# Redesigning a minibinder against a Bacillaceae aspartyl protease

The target is an aspartyl protease family protein from Bacillaceae, possibly a single domain of it.

Target sequence: MELRVEDGLLIAKMGIEYQGKKLTLNNVLVDTGCSDSIFDTDLLAEIGLYVDYVNGMPTTMYGIGGKGEVCNQQIVNDLSIGGRVLNQFPLQLGITKDSYGFDGFIGLDFMMETNMVIDFSLIRSKL

Its site combines strand residues (Pro58 and Glu69 through Asn72), loop residues (Val51, Tyr53, Val54, Lys67 and Ile95) and the helical Asp98 and Ser99. The binder has 64 residues.

Starting binder: SEKSEYRGELRLVMGWYLAARGEDPNSFDVDKFNATDEQMIEAMVTYAGMDEEQAREALAIAKQ

Here is the predicted structure of the unmutated complex.
């Protein structure tokens, strides 16, 4: 996982892998102020991780201005994100790319599950 | 774009709408709009927190 600061935002570049299929996400927002991680439905579909409308749970994420964005919360297994394998993890799938211009959001749930370390000394070297 | 955002949202709400009815949630094709306007509006009102006026506007934008 590579980190950069862009327009005052902490952005990650990371690989994802599911069932032997790989994709690079170039524009993931890292936000310790978010409790839930969300990834784009179309991007995860490219690696065969589809929305589970039957067993998933509809949720709503509220952005600035009170507009709600619908997400599907579903349990994921064997999903690799940023070199971390998720199992029994409740992940949100939503319309992040078209709604916000991000491939996804990393929140506290992922950071705590993976013991994520943010090293600002590496980010500073890029500025 | 607003059009692309509403098309993505419509895919989600129609999937839940169809699943709730015991139908195939993946049978909706947003490129063909293979459901009635009434069904799509009902899905958005039910799952996306819109009122009917908002849902009609969102559907019009998705179809542009």
């Amino acid at each position: 996982m590579e980190l950069r600061v862009e327009d005052g935002l902490l952005i990650a570049k990371m690989g994802i892998e599911y069932q032997g299929k790989k994709l690079t996400l170039n524009n993931v927002l890292v936000d310790t102020g978010c409790s839930d991680s969300i990834f784009d439905t179309d991007l995860l579909a490219e690696i065969g991780l589809y929305v589970d409308y039957v067993n998933g749970m509809p949720t709503t994420m509220y952005g600035i201005g009170g507009k709600g964005e619908v997400c599907n919360q579903q349990i994921v297994n064997d999903l690799s994100i940023g070199g971390r394998v998720l199992n029994q993890f409740p992940l949100q799938l939503g319309i992040t790319k078209d709604s916000y211009g991000f491939d996804g959001f990393i929140g506290l749930d992922f950071m705590m599950e993976t013991n994520m370390v943010i090293d600002f000394s590496l980010i500073r070297s890029k500025l | 774009s607003e059009k692309s955002e509403y098309r993505g949202e419509l895919r989600l709400v129609m999937g839940w709408y169809l699943a709730a009815r015991g139908e195939d949630p993946n049978s909706f094709d947003v490129d063909k709009f293979n459901a009635t306007d009434e069904q799509m509006i009902e899905a958005m009102v039910t799952y996306a927190g819109m009122d009917e006026e908002q849902a009609r506007e969102a559907l019009a934008i998705a179809k542009q």

Nothing here was measured: structures and outcomes alike are computational predictions.

At the outset, binder helix 1 lies across the site. Its Ser4 and Glu5 meet the target's Asp98, Ser99 and Lys67, its Arg11 reaches the target's nearby Asp42, and its Leu12 and Trp16 face the surface around the target's Tyr53 and Val70. A binder loop and helix 2 add contacts at the margins. Each design makes replacements in the running best, initially the starting binder, and is compared with it.

## Along helix 1 and across to helix 2

The first design combines Gly8→Trp with Gly15→Tyr and ranks far lower. These helix 1 glycines only graze the target, at Ile95 and Tyr53 respectively, and with the rings installed the binder cannot be placed reliably. Glycine may be what lets the helix lie close, though either replacement could be responsible.

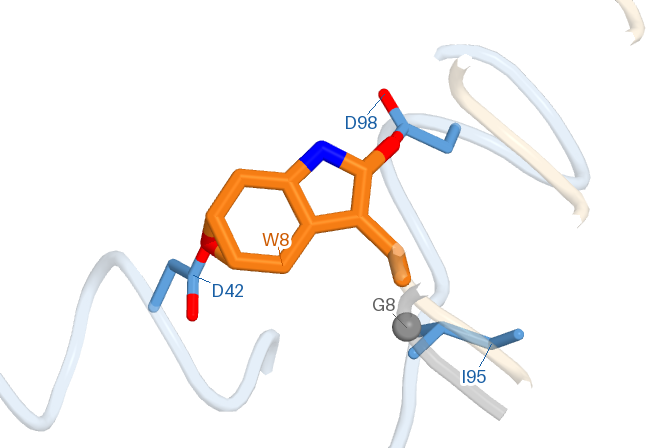
Gly8→Trp near target Asp42, Ile95 and Asp98, with the old side chain gray, the new one orange and target residues blue, as in all the close-ups. Each close-up shows one of several predicted models, with close polar atoms joined by dashes; the text counts only contacts that most of the models share.

Arg11→Val with Tyr47→Trp, the latter in helix 2, is predicted to be harmful. Valine gives up the salt bridge to the target's Asp42 and only brushes its Tyr53, while tryptophan rests against the target's Pro58 as tyrosine did. The design loses a charge pair and finds no new partner, but the cost cannot be assigned to one position.

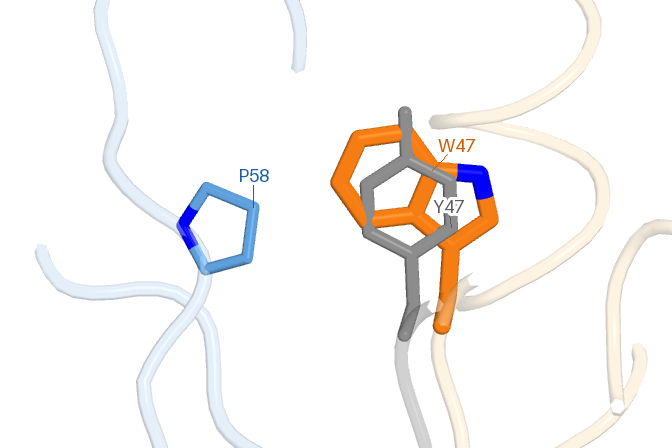
Tyr47→Trp beside target Pro58.

With Ser4→Glu and Glu5→Phe, predicted binding is essentially unchanged. Binder residue 4 trades contact with the target's Asp98 for a backbone hydrogen bond to its Ser99. Phe5 gives up the salt bridge to target Lys67 but lies against that residue, Glu69 and Tyr100, and removes an acid from beside Glu69.

Elsewhere, the binder's Glu9 gains a hydrogen bond to the backbone of target Val70, its Arg11 pairs with target Asp98, and its Leu12 leaves target Val51. Gains and losses seem to cancel, and the running best stays.

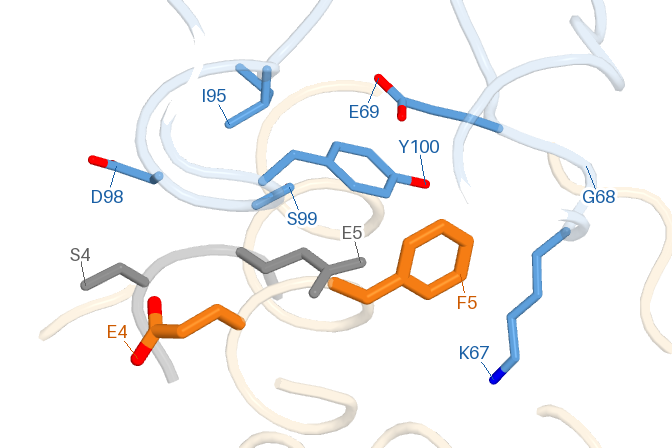
Ser4→Glu and Glu5→Phe among target Lys67, Glu69, Asp98, Ser99 and Tyr100.

Ser4→Lys together with Ala48→Val ranks higher. Lysine keeps the contact with the target's Asp98 and brings a complementary charge, although no salt bridge is modelled. In helix 2, valine settles against the target's Val70, which alanine scarcely reached. Either change could help, and both are carried forward in the new running best.

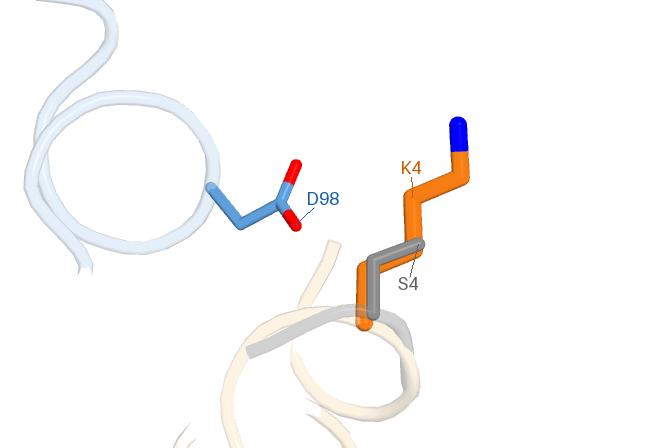
Ser4→Lys next to target Asp98.

## The face toward the target's Tyr53 and Pro58

Predicted binding is sharply reduced by Arg11→Tyr and Pro25→Glu. Previously the arginine paired with the target's Asp42 and the loop proline lay against its Tyr53; now no dependable arrangement emerges. A rigid ring may fit poorly at position 11, or glutamate may be a poor substitute for proline against an aromatic face.

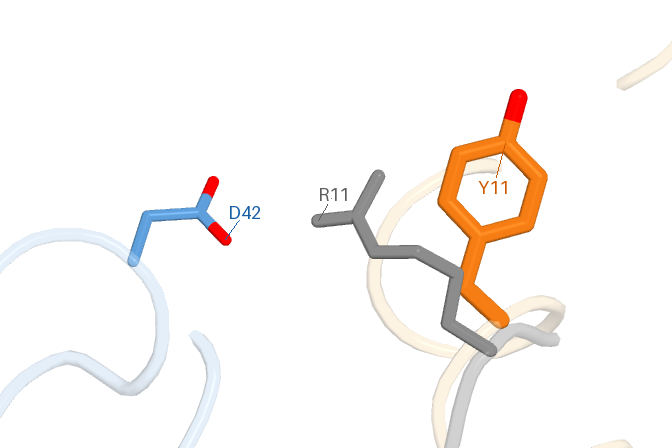
Arg11→Tyr near target Asp42, with the variant laid onto the earlier design's pose.

Leu12→Pro with Pro25→Ala is predicted to be strongly deleterious. Leucine nestles among the target's Val51, Tyr53, Val70 and Ile95, whereas proline keeps only Val70, and the binder sits differently. Ala25 still touches the target's Tyr53. Position 12 is the likelier cause, since proline both shortens the hydrophobic side chain and disrupts helical hydrogen bonding.

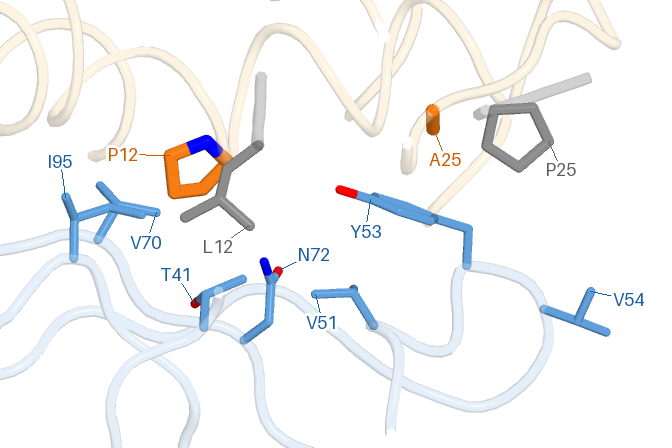
Leu12→Pro and Pro25→Ala with target Val51, Tyr53, Val70 and Ile95.

The design carrying Trp16→Met and Tyr47→Lys ranks much lower. The tryptophan spans the target's Tyr53, Pro58, Val70, Cys71 and Asn72 and hydrogen-bonds to Asn72, while the tyrosine also covers Pro58. Without them, the binder's position is uncertain. Flexible chains probably cannot replace these flat surfaces, and methionine lacks the indole's hydrogen-bond donor.

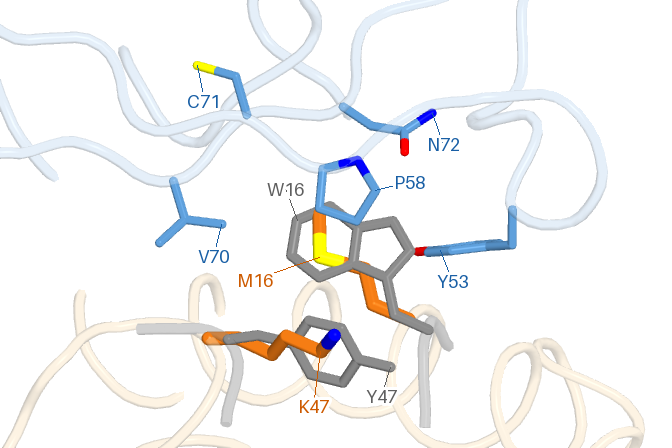
Trp16→Met and Tyr47→Lys by target Tyr53, Pro58, Val70, Cys71 and Asn72.

Arg11→Tyr, paired this time with Asn26→Phe in the loop, is predicted to be very harmful. The arginine that bridged to the target's Asp42 is gone, and the asparagine only skimmed its Tyr53. No trustworthy complex is modelled. Tyr11 is common to this result and the earlier one with Glu25, which casts suspicion on it without isolating it.

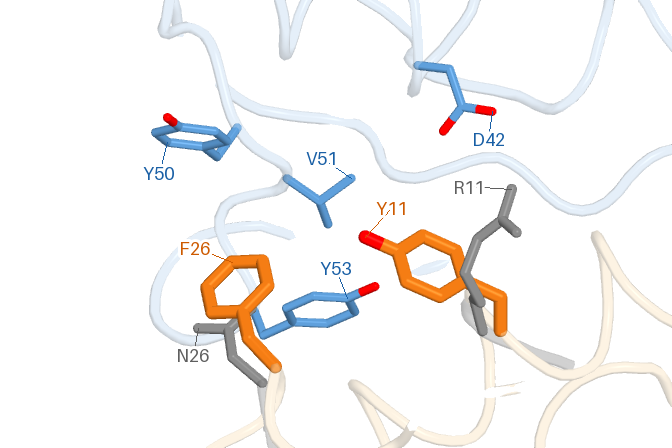
Arg11→Tyr and Asn26→Phe near target Asp42, Tyr50, Val51 and Tyr53.

## The middle of helix 1

Gly8→Phe and Arg11→His reduce predicted binding greatly. The binder has no well-defined placement, so the new contacts cannot be read. Histidine is too short to reproduce arginine's reach to the target's Asp42, and phenylalanine, like tryptophan before it, may crowd the space beside the target's Ile95.

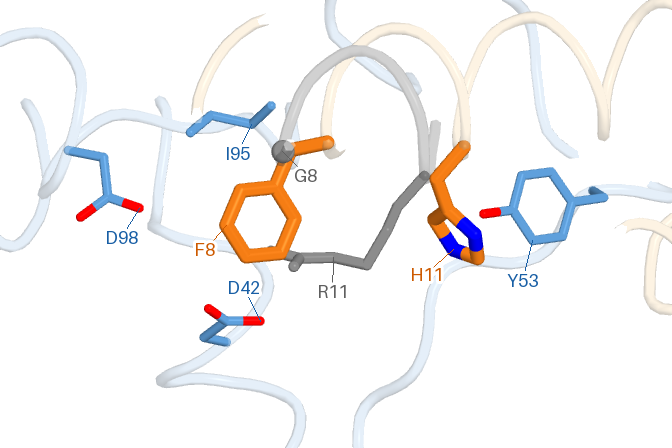
Gly8→Phe and Arg11→His with target Asp42, Tyr53, Ile95 and Asp98.

Next come Lys4→His and Gly15→Trp, and the design ranks far lower. Its docking is unresolved. Histidine removes most of the positive charge beside the target's Asp98, but I suspect the tryptophan more, because it puts a very large ring where glycine passed close to the target's Tyr53.

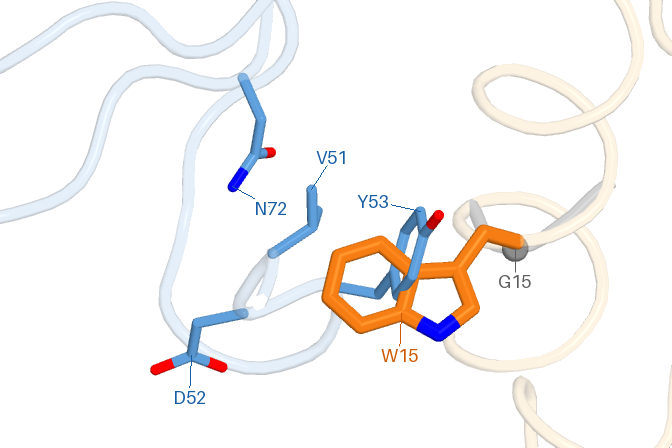
Gly15→Trp near target Val51, Asp52, Tyr53 and Asn72, with the variant laid onto the earlier design's pose.

Glu9→Arg with Leu12→Lys is predicted to be highly deleterious. In the running best, Glu9 has only glancing contact with the target's Val70 and Ile95, while Leu12 fills the hydrophobic patch they help form. The variant yields no convincing complex, plausibly because burying lysine's charge there would be costly.

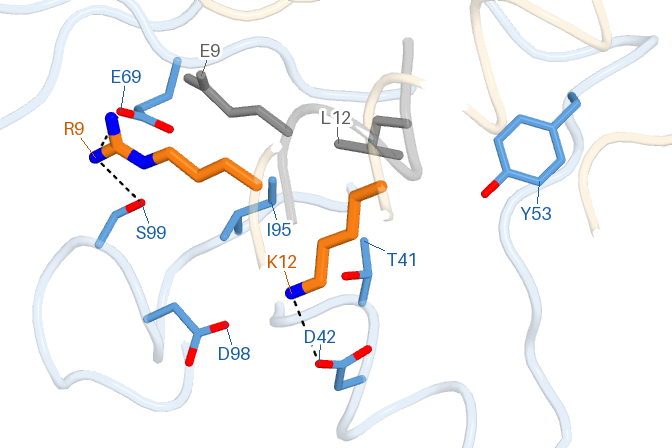
Glu9→Arg and Leu12→Lys with target Asp42, Tyr53, Glu69, Ile95 and Asp98.

Predicted binding is also much reduced with Glu9→Met and Gly15→Ile. Methionine might suit the target's Val70 and Ile95 better than the lightly touching glutamate, but the structure is too uncertain to tell. Isoleucine branches right next to the backbone and may hold the helix away from the target's Tyr53.

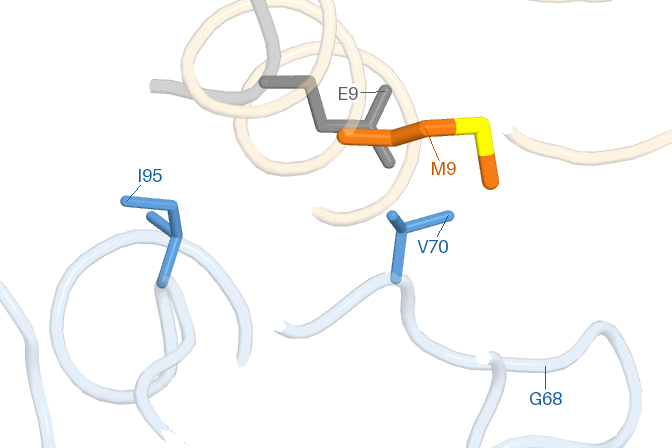
Glu9→Met near target Gly68, Val70 and Ile95.

## From the target's Asp98 to its Asn72

Lys4→Glu plus Trp16→Tyr ranks well below the running best, a large drop. Glu4 again swaps contact with the target's Asp98 for a backbone hydrogen bond to its Ser99. Tyr16 retains target Tyr53, Pro58 and the Asn72 hydrogen bond and adds Met57, but loses Val70 and Cys71. The binder's Leu12 shifts from target Ile95 to Cys71, and its Ala19 leaves target Tyr53.

Glu4 appeared earlier in a neutral design, which points toward the smaller ring, although here it also displaces a lysine. Keeping the hydrogen bond is not enough to rescue this design.

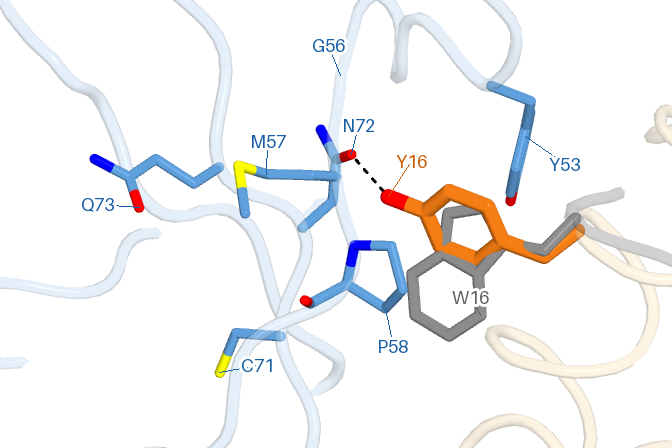
Trp16→Tyr among target Tyr53, Met57, Pro58, Cys71 and Asn72.

Arg11→Asp and Gly15→Val are predicted to be severely harmful. The binder finds no credible seat. Aspartate would turn the attraction to the target's Asp42 into repulsion, and valine adds branched bulk near its Tyr53, so either could account for the result.

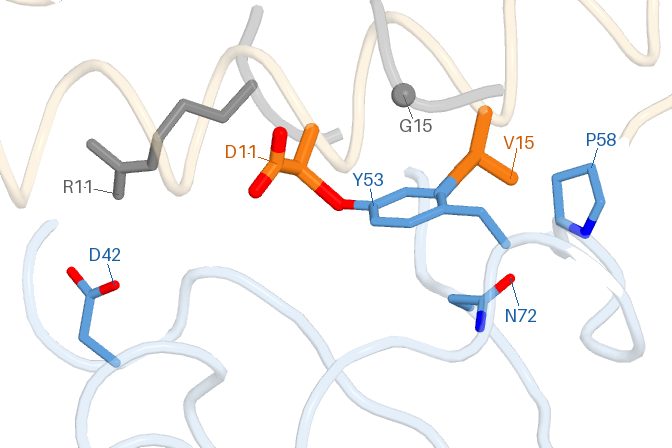
Arg11→Asp and Gly15→Val with target Asp42, Tyr53, Pro58 and Asn72.

With Gly15→Ile and Pro25→Val, the design ranks much lower. Both original residues meet the target's Tyr53, glycine faintly and proline more fully, and the variant cannot be positioned with confidence. Valine preserves nonpolar character, though not proline's rigidity, so the recurring loss of Gly15 seems the stronger explanation.

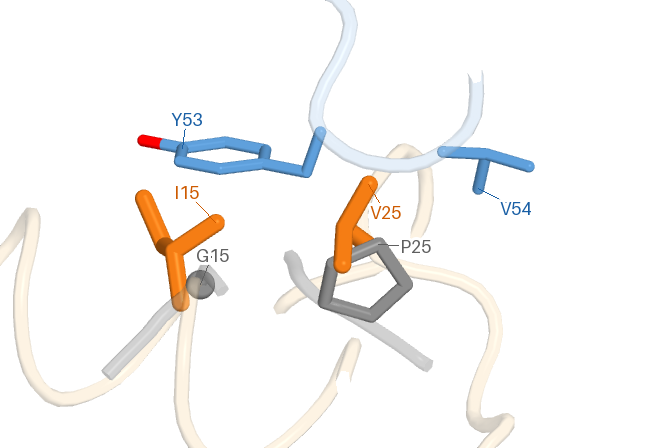
Gly15→Ile and Pro25→Val near target Tyr53 and Val54, with the variant laid onto the earlier design's pose.

## Helix 1 from the target's Lys67 to its Tyr53

Glu5→Ala with Arg11→His is predicted to be deleterious. The salt bridges to the target's Lys67 and Asp42 both go. Ala5 touches target Asp98 instead of Ser99, and His11 just grazes target Tyr53. The binder's Leu12 and Ala19 also lose target Ile95 and Tyr53, respectively, suggesting a looser fit. His11 does permit a modelled complex here, which makes Phe8 the likelier problem in their earlier pairing.

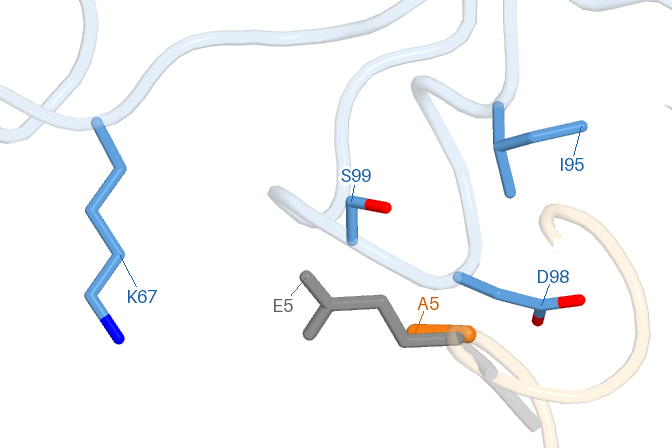
Glu5→Ala with target Lys67, Ile95, Asp98 and Ser99.

For Glu5→Met and Arg11→Gln, predicted binding is improved. The same salt bridges disappear, but methionine keeps the contact with the target's Ser99, glutamine lightly touches its Tyr53, and no contacts are lost elsewhere.

Exposed charge pairs often contribute little because water competes for them, and these uncharged, flexible side chains may preserve the seating of the helix. The contacts alone do not explain the gain. Both replacements are kept, and this becomes the running best.

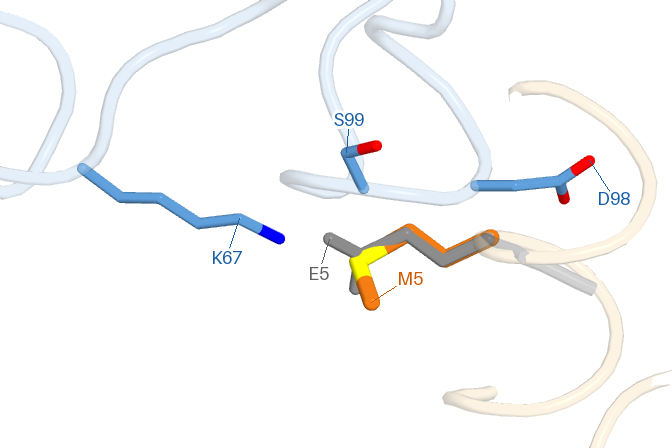
Glu5→Met beside target Lys67, Asp98 and Ser99.

Leu12→Lys with Gly15→His ranks far lower, and the binder's placement becomes unreliable. The design puts a charge where leucine met the target's Val51, Tyr53, Val70 and Ile95, and a ring where glycine skirted Tyr53. Both kinds of change have accompanied large predicted losses before.

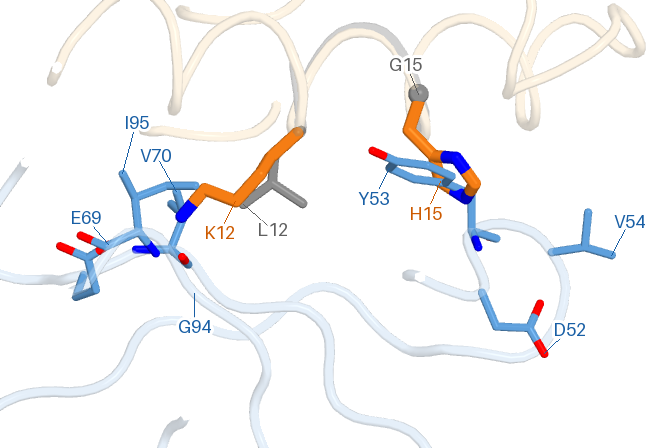
Leu12→Lys and Gly15→His near target Tyr53, Val70 and Ile95, with the variant laid onto the earlier design's pose.

## The interface as a whole

The overall best design carries Ser4→Lys, Glu5→Met, Arg11→Gln and Ala48→Val. It ranks far higher than the start, and its interface is predicted with confidence.

Final binder: SEKKMYRGELQLVMGWYLAARGEDPNSFDVDKFNATDEQMIEAMVTYVGMDEEQAREALAIAKQ

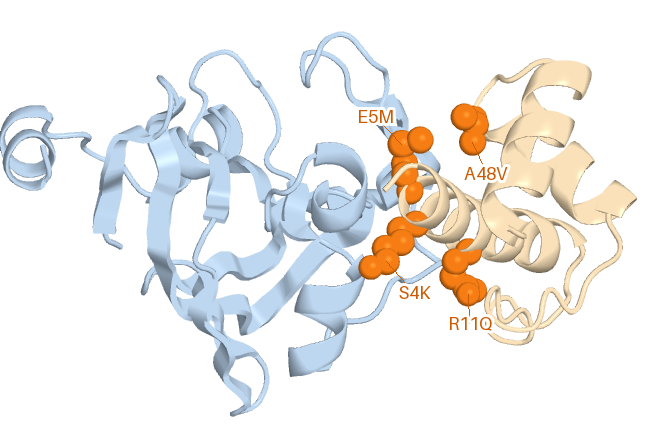
The whole final complex, with the target pale blue, the binder pale orange and side chains that differ from the start as orange spheres.

Because replacements always came in pairs, each preference is an inference. The predictions favor a hydrophobic core on binder helix 1: leucine at 12 for the target's Val51, Tyr53, Val70 and Ile95, and tryptophan at 16 to span its Tyr53, Pro58, Val70 and Cys71 while hydrogen-bonding to Asn72. The binder's Ala19 and Pro25 flank target Tyr53, and its Tyr47 covers target Pro58.

At the edges, they favor lysine at binder position 4 near target Asp98 together with valine at 48 near target Val70, and methionine at 5 together with glutamine at 11. The starting salt bridges appear dispensable. The binder's Glu9 remains near the like-charged target Glu69, but it was only replaced alongside Leu12 or Gly15, so its best side chain is unresolved.

The predictions argue against bulk in place of the binder's Gly8 or Gly15, proline or lysine at 12, a smaller side chain at 16, and probably tyrosine or an acid at 11.